# Design review: a minibinder for Arabidopsis eL27y

The target is large ribosomal subunit protein eL27y from Arabidopsis thaliana.

Target sequence: MVKFLKQNKAVILLQGRYAGKKAVIIKSFDDGTSDRRYGHCLVAGLKKYPSKVIRKDSAKKTAKKSRVKCFIKLVNYQHLMPTRYTLDVDLKEVATLDALKSKDKKVTALKEAKAKLEERFKTGKNRWFFTKLRF

Starting binder: GEEEEREFERTIEQIFREFVEEVRRRGPTEVTPELLRAGVEIHRRHVRPLFPDLGEEYALSSLLRYLPAQLRFVIRQLQ

Predicted structure:
């Protein structure tokens, strides 16, 4: 299990406000921490997914379609489905445990994570991550 | 590669579609032993495409640890 739940691995959330949403692991706490005595991880995920962009779209239209909304939260291992999918976006300096300690830090972290994820989406890479789970 | 990523995408979606089919067929309000057994077989069928680089039993046991949560998620989506 621990092998699947490492930095840059994508997961699907199964519970809570963001159930069904895709997220990427930023940091794992397999043995827990002092205030959470169970396996859990810090994730950044997509609250709202971007729209499909086509070659005909203007730069303005592409920028609008590329917008996402993010969340950053701690998630119990029991509330996620692990995957082997890798999303190597550098979020570890932006989305930290410290950033969750205050509203101002969290707003800043969300803004920076949003920018990094939008940049990755515009490259056309990682299509699965940026596509809503369908079933 | 790109084909490997497409196989992964298809496998993830297929697992959830099969969960949906089992939940609709049985109509449960909670995870039951019968639904769990069906879920085990769904994962057994798909574990190799999902985790091709790991031993099947290791990958399967890891997925099954959270199977009740996966099935409960699907039940809630269909309510």
């Amino acid at each position: 299990m621990v092998k699947f739940l490492k930095q840059n691995k994508a997961v699907i959330l199964l519970q809570g406000r963001y159930a069904g949403k895709k997220a990427v692991i930023i940091k794992s706490f397999d043995d827990g921490t002092s205030d959470r005595r169970y396996g859990h991880c810090l994730v950044a995920g997509l609250k709202k997914y971007p729209s499909k962009v086509i070659r005909k779209d203007s730069a303005k239209k592409t920028a609008k379609k590329s917008r996402v909304k993010c969340f950053i939260k701690l998630v119990n291992y029991q509330h996620l489905m692990p995957t082997r999918y890798t999303l190597d976006v550098d979020l570890k300096e932006v989305a930290t445990l410290d950033a969750l300690k205050s509203k101002d830090k969290k707003v800043t972290a969300l803004k920076e994570a949003k920018a990094k994820l939008e940049e990755r989406f515009k490259t056309g890479k990682n299509r699965w991550f940026f596509t809503k789970l369908r079933f | 590669g790109e084909e490997e990523e497409r196989e992964f995408e298809r496998t993830i979606e297929q697992i959830f579609r099969e969960f949906v089919e089992e939940v609709r067929r049985r109509g449960p309000t909670e995870v039951t032993p019968e639904l769990l057994r069906a879920g085990v077989e769904i994962h057994r069928r798909h574990v190799r495409p999902l985790f091709p680089d790991l031993g099947e039993e290791y990958a399967l046991s890891s997925l099954l640890r959270y199977l009740p949560a996966q099935l409960r998620f699907v039940i809630r989506q269909l309510q």

All structures and outcomes here are computed by a model, not measured in an experiment.

## 1. Position 77

The first mutant changes Q to Y at position 77, in the binder's third helix, where the glutamine rests against target F135. Predicted binding is weaker, and the starting design remains the reference, the best design so far. The model cannot place the mutant with confidence; an aromatic ring may be too bulky beside target F135.

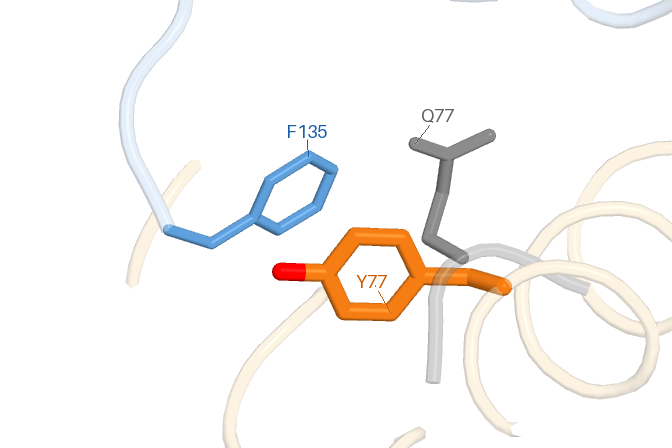
Q to Y at position 77 near target F135, with the old side chain gray, the new one orange and the target blue. The close-ups each come from a single predicted structure, whose polar contacts are dashed; a bond that most other predictions lack is treated as absent in the text.

## 2. Positions 9, 61 and 62

Three edits come together: E to Q at position 9, S to A at position 61 and S to L at position 62. Binder E9, in the first helix, forms a salt bridge with target R127 and leans on target W128. In the third helix, S61 has no steady partner, while S62 touches target M1 and F4 and hydrogen-bonds to the M1 backbone.

This mutant is far more likely to bind, by the model, and becomes the reference with all three edits.

Binder Q9 stays against target W128 and hydrogen-bonds to the target's K22, W128 and K132 backbone. Binder L62 lies against target F4 and P82, A61 still lacks a steady partner, and binder E2 takes over the bridge to target R127. An amide that both donates and accepts hydrogen bonds may help, as may leucine on a nonpolar patch, but their shares cannot be separated.

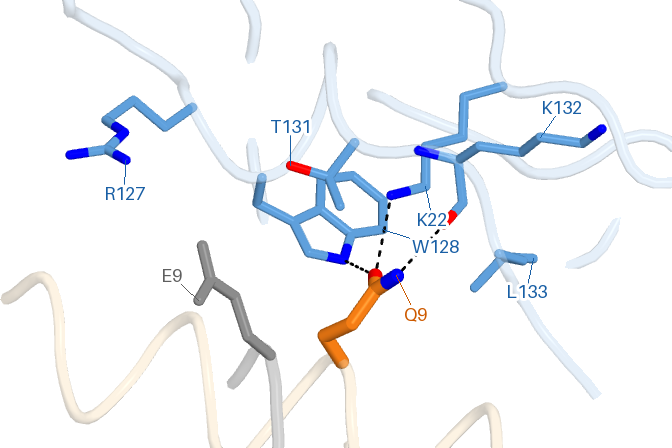
E to Q at position 9, with target K22, R127, W128, T131, K132 and L133.

## 3. Positions 4, 54 and 72

The edits are E to V at position 4, L to I at position 54 and R to Y at position 72. First-helix E4 forms a salt bridge with target R84 and hydrogen-bonds to target Y85, loop residue L54 touches target F4, and third-helix R72 grazes target Q15.

Predicted binding weakens, so none is kept. Binder V4 only brushes target R84 and Y85, while I54 and Y72 keep their predecessors' contacts. Binder R6 also comes near the like charges of target K52 and R127. Lost polar bonds and added repulsion are plausible causes, though no edit is isolated.

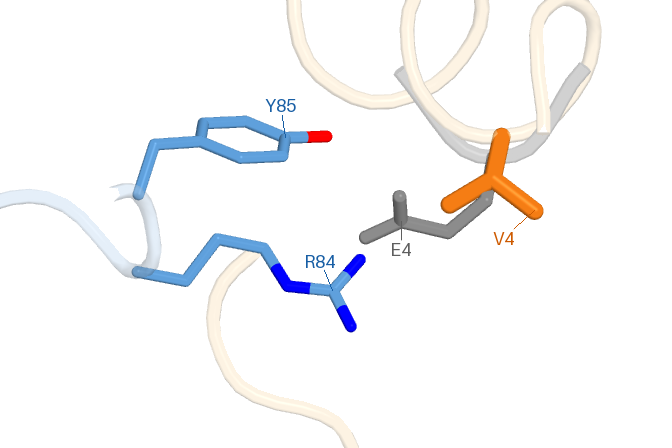
E to V at position 4, with target R84 and Y85.

## 4. Position 8

This mutant changes F to H at position 8, where the first-helix phenylalanine sits against target T83, R84, Y85 and W128. Predicted binding is stronger, and H8 joins the reference.

The histidine still touches target T83, R84 and Y85 and adds a hydrogen bond to the R84 backbone. A ring that can both pack and hydrogen-bond probably suits this partly polar stretch, even though binder E4 loses its hold on target R84 and Y85.

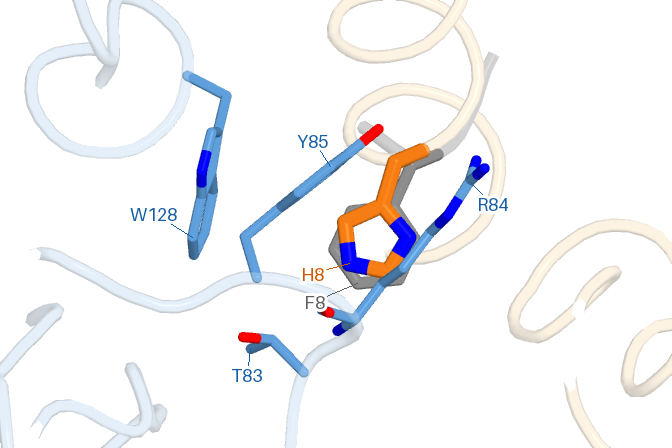
F to H at position 8, with target T83, R84, Y85 and W128.

## 5. Positions 8, 50 and 58

The edits are H to E at position 8, L to Q at position 50 and Y to M at position 58. Binder H8 lies along target T83 to Y85, second-helix L50 grazes target M81 and R84, and third-helix Y58 grazes target F4.

By the model, the mutant is much less likely to bind, and the reference stands. No reliable bound arrangement emerges. Losing the ring at position 8 may matter, but either other edit could contribute.

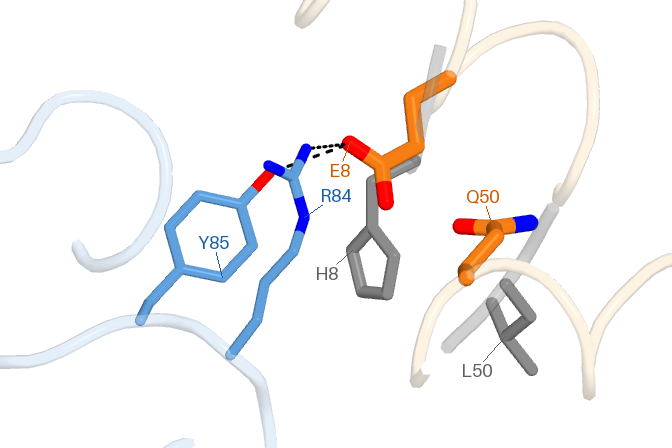
H to E at position 8 and L to Q at position 50, with target R84 and Y85 and the old binder overlaid on the new pose.

## 6. Position 50

The edit is L to I at position 50, where leucine lightly touches target M81 and R84. Predicted binding is far weaker, so L50 stays. The isoleucine grazes only target R84, and binder E2 loses its bridge to target R127, although other contacts form. Branching near the backbone may disturb the second helix; the contacts alone do not explain so large a drop.

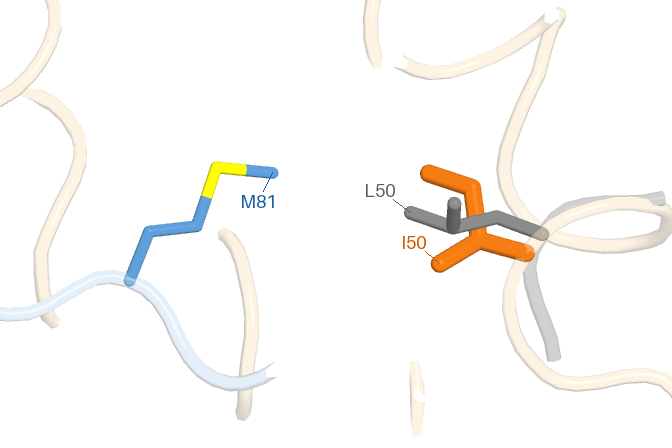
L to I at position 50, with target M81.

## 7. Position 9

Next is Q to H at position 9. The glutamine touches target T131 and hydrogen-bonds to the target's K22 and K132 backbone. The model rates this mutant less likely to bind, and Q9 is retained.

Binder H9 keeps the bond to target K22, bonds to the target T131 backbone and touches target W128 and L133. However, binder H8 and R17 lose their bonds to the backbone of target R84 and R134, respectively. Fitting the rigid ring may shift the first helix at its neighbours' expense.

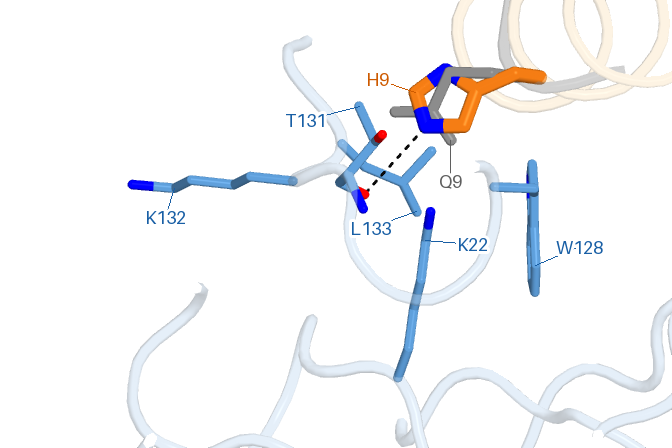
Q to H at position 9, with target K22, W128, T131, K132 and L133.

## 8. Position 69

This mutant changes A to M at position 69, where the third-helix alanine just reaches target L14 and Q78. Predicted binding is about the same, and the reference is unchanged. Methionine settles against target L14 and H79, but binder Y66 loses target Y77 and binder Q70 loses target L14. The gains and losses may cancel.

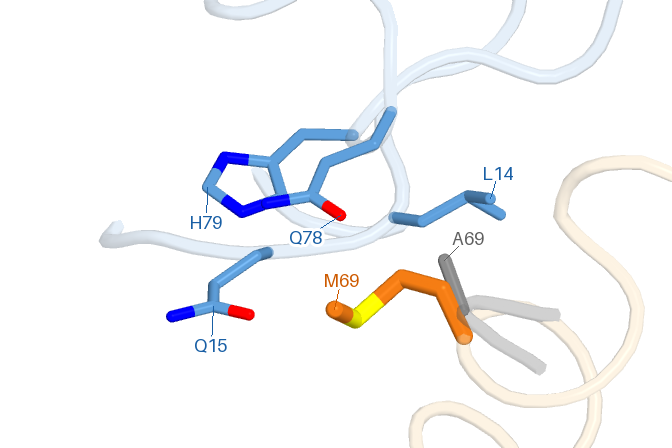
A to M at position 69, with target L14, Q15, Q78 and H79.

## 9. Position 12

The edit is I to D at position 12, in the first helix, where isoleucine nestles against the target's own I12 and L133. The mutant is far less likely to bind, by the model, and is set aside. It has no dependable predicted placement, probably because burying a charge against these hydrophobic side chains is costly.

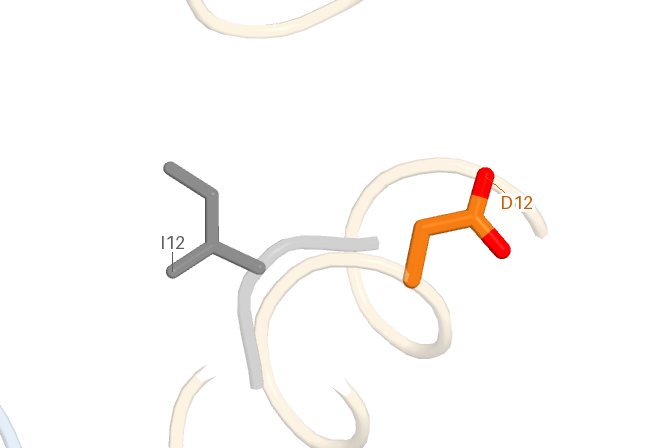
I to D at position 12, with the old binder overlaid on the new pose.

## 10. Position 70

Here the edit is Q to I at position 70, a third-helix site touching target L14. Predicted binding is much weaker, and Q70 stays. The model settles on no clear complex, leaving the cause uncertain. Despite the nonpolar neighbour, glutamine's reach and flexibility may fit better than a branched hydrophobic group.

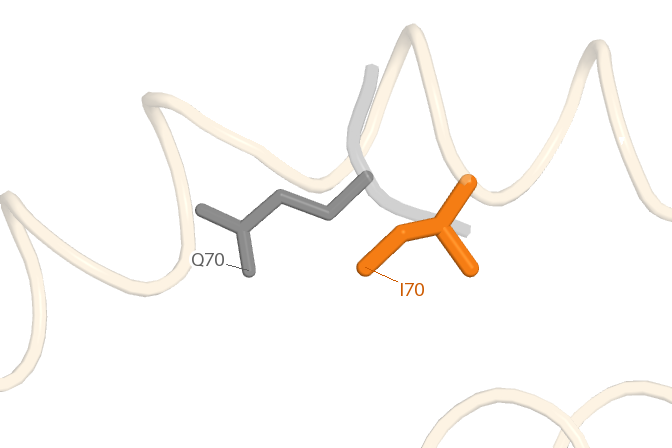
Q to I at position 70, with the old binder overlaid on the new pose.

## 11. Position 58

This mutant changes Y to W at position 58, where tyrosine skims target F4. It is less likely to bind, by the model, and is not kept. Tryptophan makes fuller contact with target F4, and binder L62 gains target P82. These added contacts do not explain the decline.

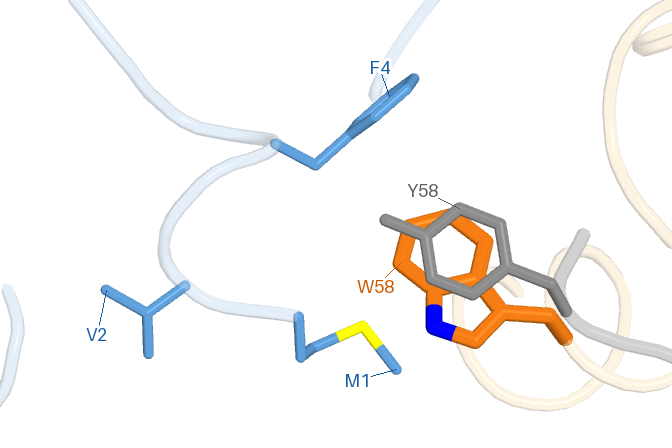
Y to W at position 58, with target M1, V2 and F4.

## 12. Position 52

The edit is P to Q at position 52, in the loop between the second and third helices, where proline rests on target R84. Predicted binding is far weaker, so P52 remains.

Glutamine hardly reaches target R84. Binder E5 gains backbone hydrogen bonds, but binder H8 and R17 lose theirs to target R84 and R134. Proline's rigidity may hold the loop in a shape that helps seat the whole binder.

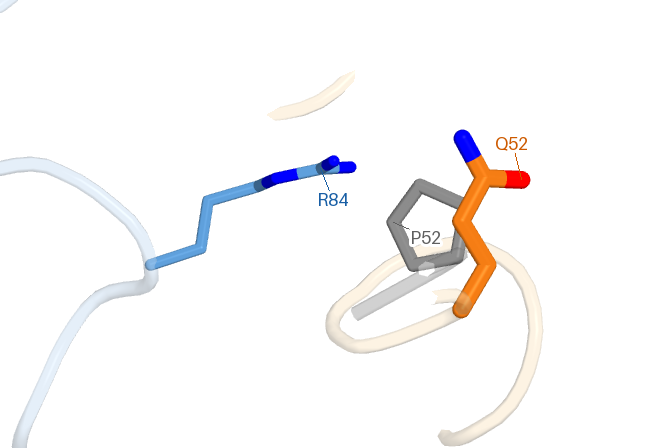
P to Q at position 52, with target R84.

## 13. Position 17

Next comes R to W at position 17. This first-helix arginine hydrogen-bonds to the backbone of target R134 and lies against target F135. The model finds the mutant much less likely to bind, and the reference holds. No trustworthy complex is predicted. A flexible, positive side chain probably suits the target's C-terminal end better than a bulky ring.

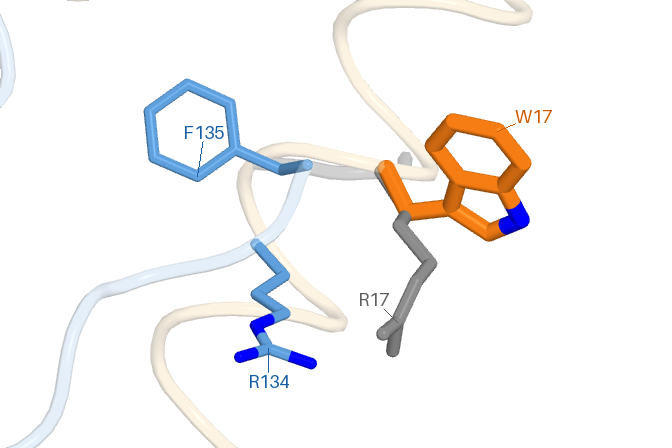
R to W at position 17, with target R134 and F135.

## 14. Positions 51, 58 and 66

The edits are F to H at position 51, Y to M at position 58 and Y to I at position 66. Binder loop residue F51 contacts target F4, P82, T83 and R84. In the third helix, Y58 skims target F4, and Y66 touches target L5, Y77 and Q78.

Predicted binding is much weaker, and all three are dropped. The binder's placement is uncertain. A more polar ring at position 51 may suit target F4 and P82 poorly, but the edits cannot be judged separately.

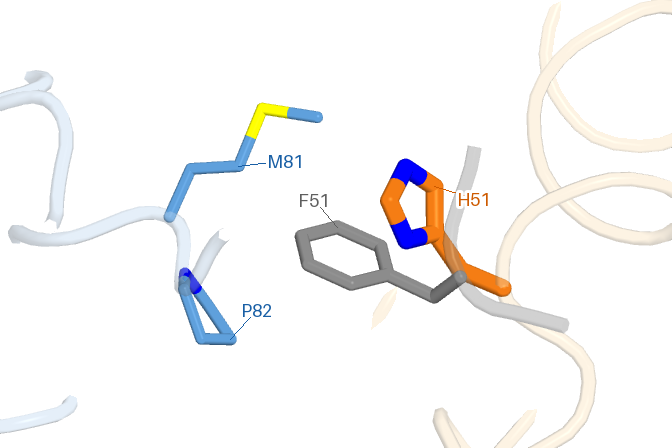
F to H at position 51, with target M81 and P82 and the old binder overlaid on the new pose.

## 15. Positions 9, 13 and 51

This mutant combines Q to E at position 9, E to D at position 13 and F to T at position 51. Binder Q9 bonds to target K22 and K132, first-helix E13 bonds to the target R134 backbone, and binder F51 covers target F4 and P82 to R84.

By the model, it is far less likely to bind, so the reference is retained. No convincing pose results. Each edit could contribute: glutamate lacks the amide's hydrogen-bond donor, aspartate shortens the reach, and threonine removes the ring.

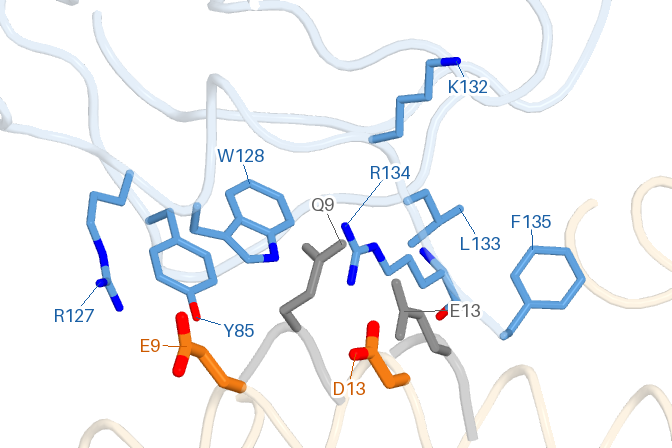
Q to E at position 9 and E to D at position 13, with target Y85, R127, W128 and K132 to F135.

## 16. Position 76

The edit is R to T at position 76, where the third-helix arginine has only glancing contact with target Q15. Predicted binding is far weaker, and R76 stays. The model cannot position the mutant reliably, which so slight a contact does not explain. Threonine's lower helix propensity or the lost charge may be responsible.

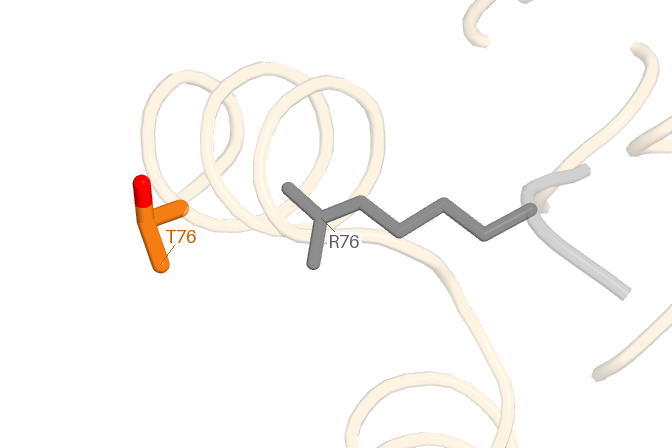
R to T at position 76, with the old binder overlaid on the new pose.

## 17. Position 66

This mutant changes Y to S at position 66, where tyrosine lies against target L5, Y77 and Q78. It is more likely to bind, by the model, and becomes the reference.

Serine keeps the contact with target Q78 and hydrogen-bonds to the backbone of target L80, while binder L63 now reaches target M81 and P82. The smaller side chain probably lets the third helix sit closer, with its hydroxyl securing the fit.

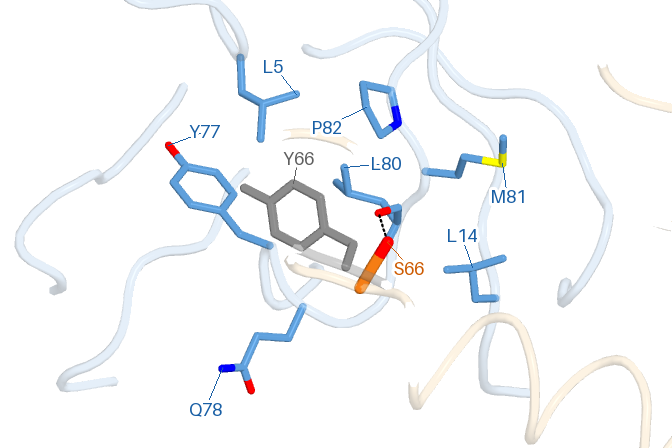
Y to S at position 66, with target L5, L14, Y77, Q78 and L80 to P82.

## 18. Position 69

The edit is A to S at position 69. In the current reference, this alanine sits against target L14 and H79. Predicted binding is much weaker, so A69 is kept. No bound pose is well supported. Since methionine is tolerated in the earlier reference, the trouble is more plausibly a buried hydroxyl than added size.

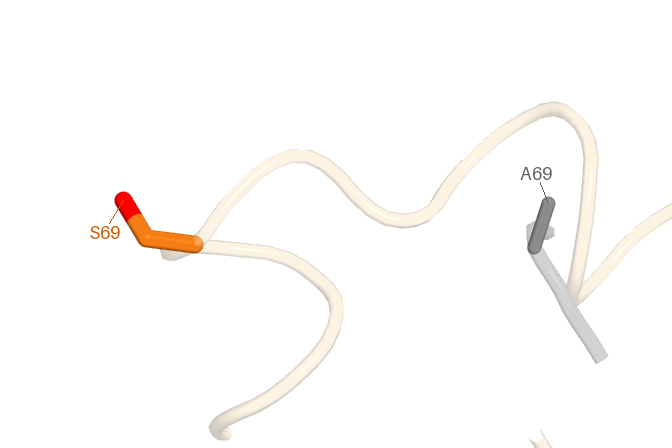
A to S at position 69, with the old binder overlaid on the new pose.

## 19. Position 66

This mutant changes S to T at position 66, where serine touches target Q78 and bonds to the target L80 backbone. Predicted binding is essentially unchanged, and S66 stays.

Threonine preserves both interactions and also leans on target L80. Binder R65 gains contact with target M1 as binder Y58 loses it, and binder L63 loses target P82. The shared small size and hydroxyl probably explain the tie.

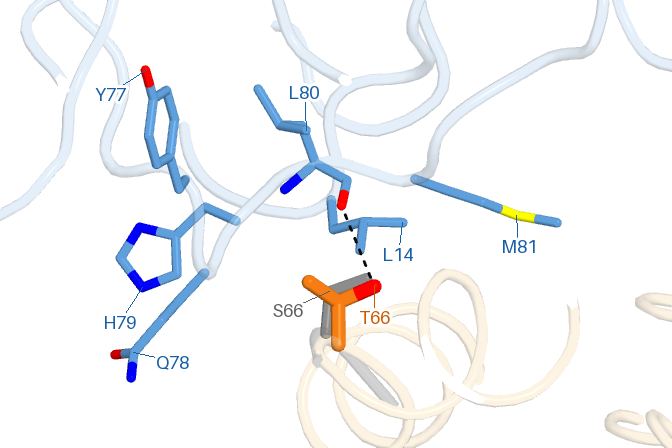
S to T at position 66, with target L14 and Y77 to M81.

## What the target wants from a binder

The best design overall is mutant 17, whose predicted binding is far stronger than the starting design's. It carries F to H at position 8, E to Q at position 9, S to A at position 61, S to L at position 62 and Y to S at position 66.

Final binder: GEEEEREHQRTIEQIFREFVEEVRRRGPTEVTPELLRAGVEIHRRHVRPLFPDLGEEYALALLLRSLPAQLRFVIRQLQ

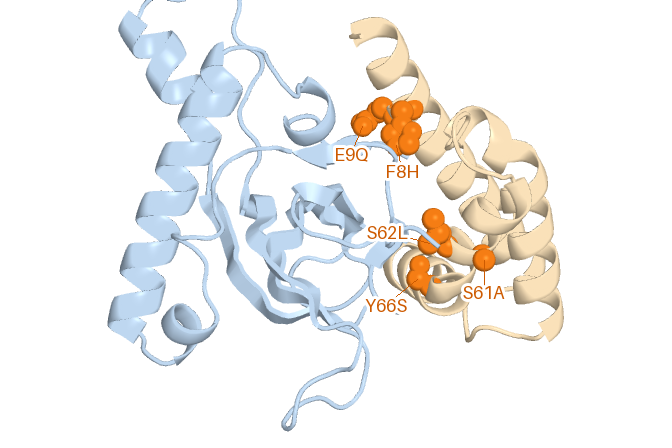
The final complex, with the target pale blue, the binder pale orange and side chains that differ from the start as orange spheres.

The predictions favor hydrophobic packing bordered by hydrogen bonds to the target's backbone. On the binder's first helix, that means a hydrogen-bonding ring, H8, beside target R84; an amide, Q9, at target K22, W128 and K132; and nonpolar I12 against target I12 and L133. Binder R17 holds the target's R134 and F135, alongside binder E13, F16 and V20, whose individual contributions are untested.

Around the binder's loop, the model prefers L50 and P52, with F51 and L62 covering target F4, although those two are changed only alongside other edits. On the third helix, it favors serine or threonine at position 66 for the target L80 backbone, with a nonpolar residue at 69 and glutamine at 70 against target L14.

The predictions argue against aspartate at binder position 12, serine at 69, larger aromatic rings at 17, 58 and 77, and side chains branched near the backbone at 50, 70 and 76. Lightly contacting positions such as 50 and 76 deserve caution, and extra contact alone does not ensure stronger predicted binding.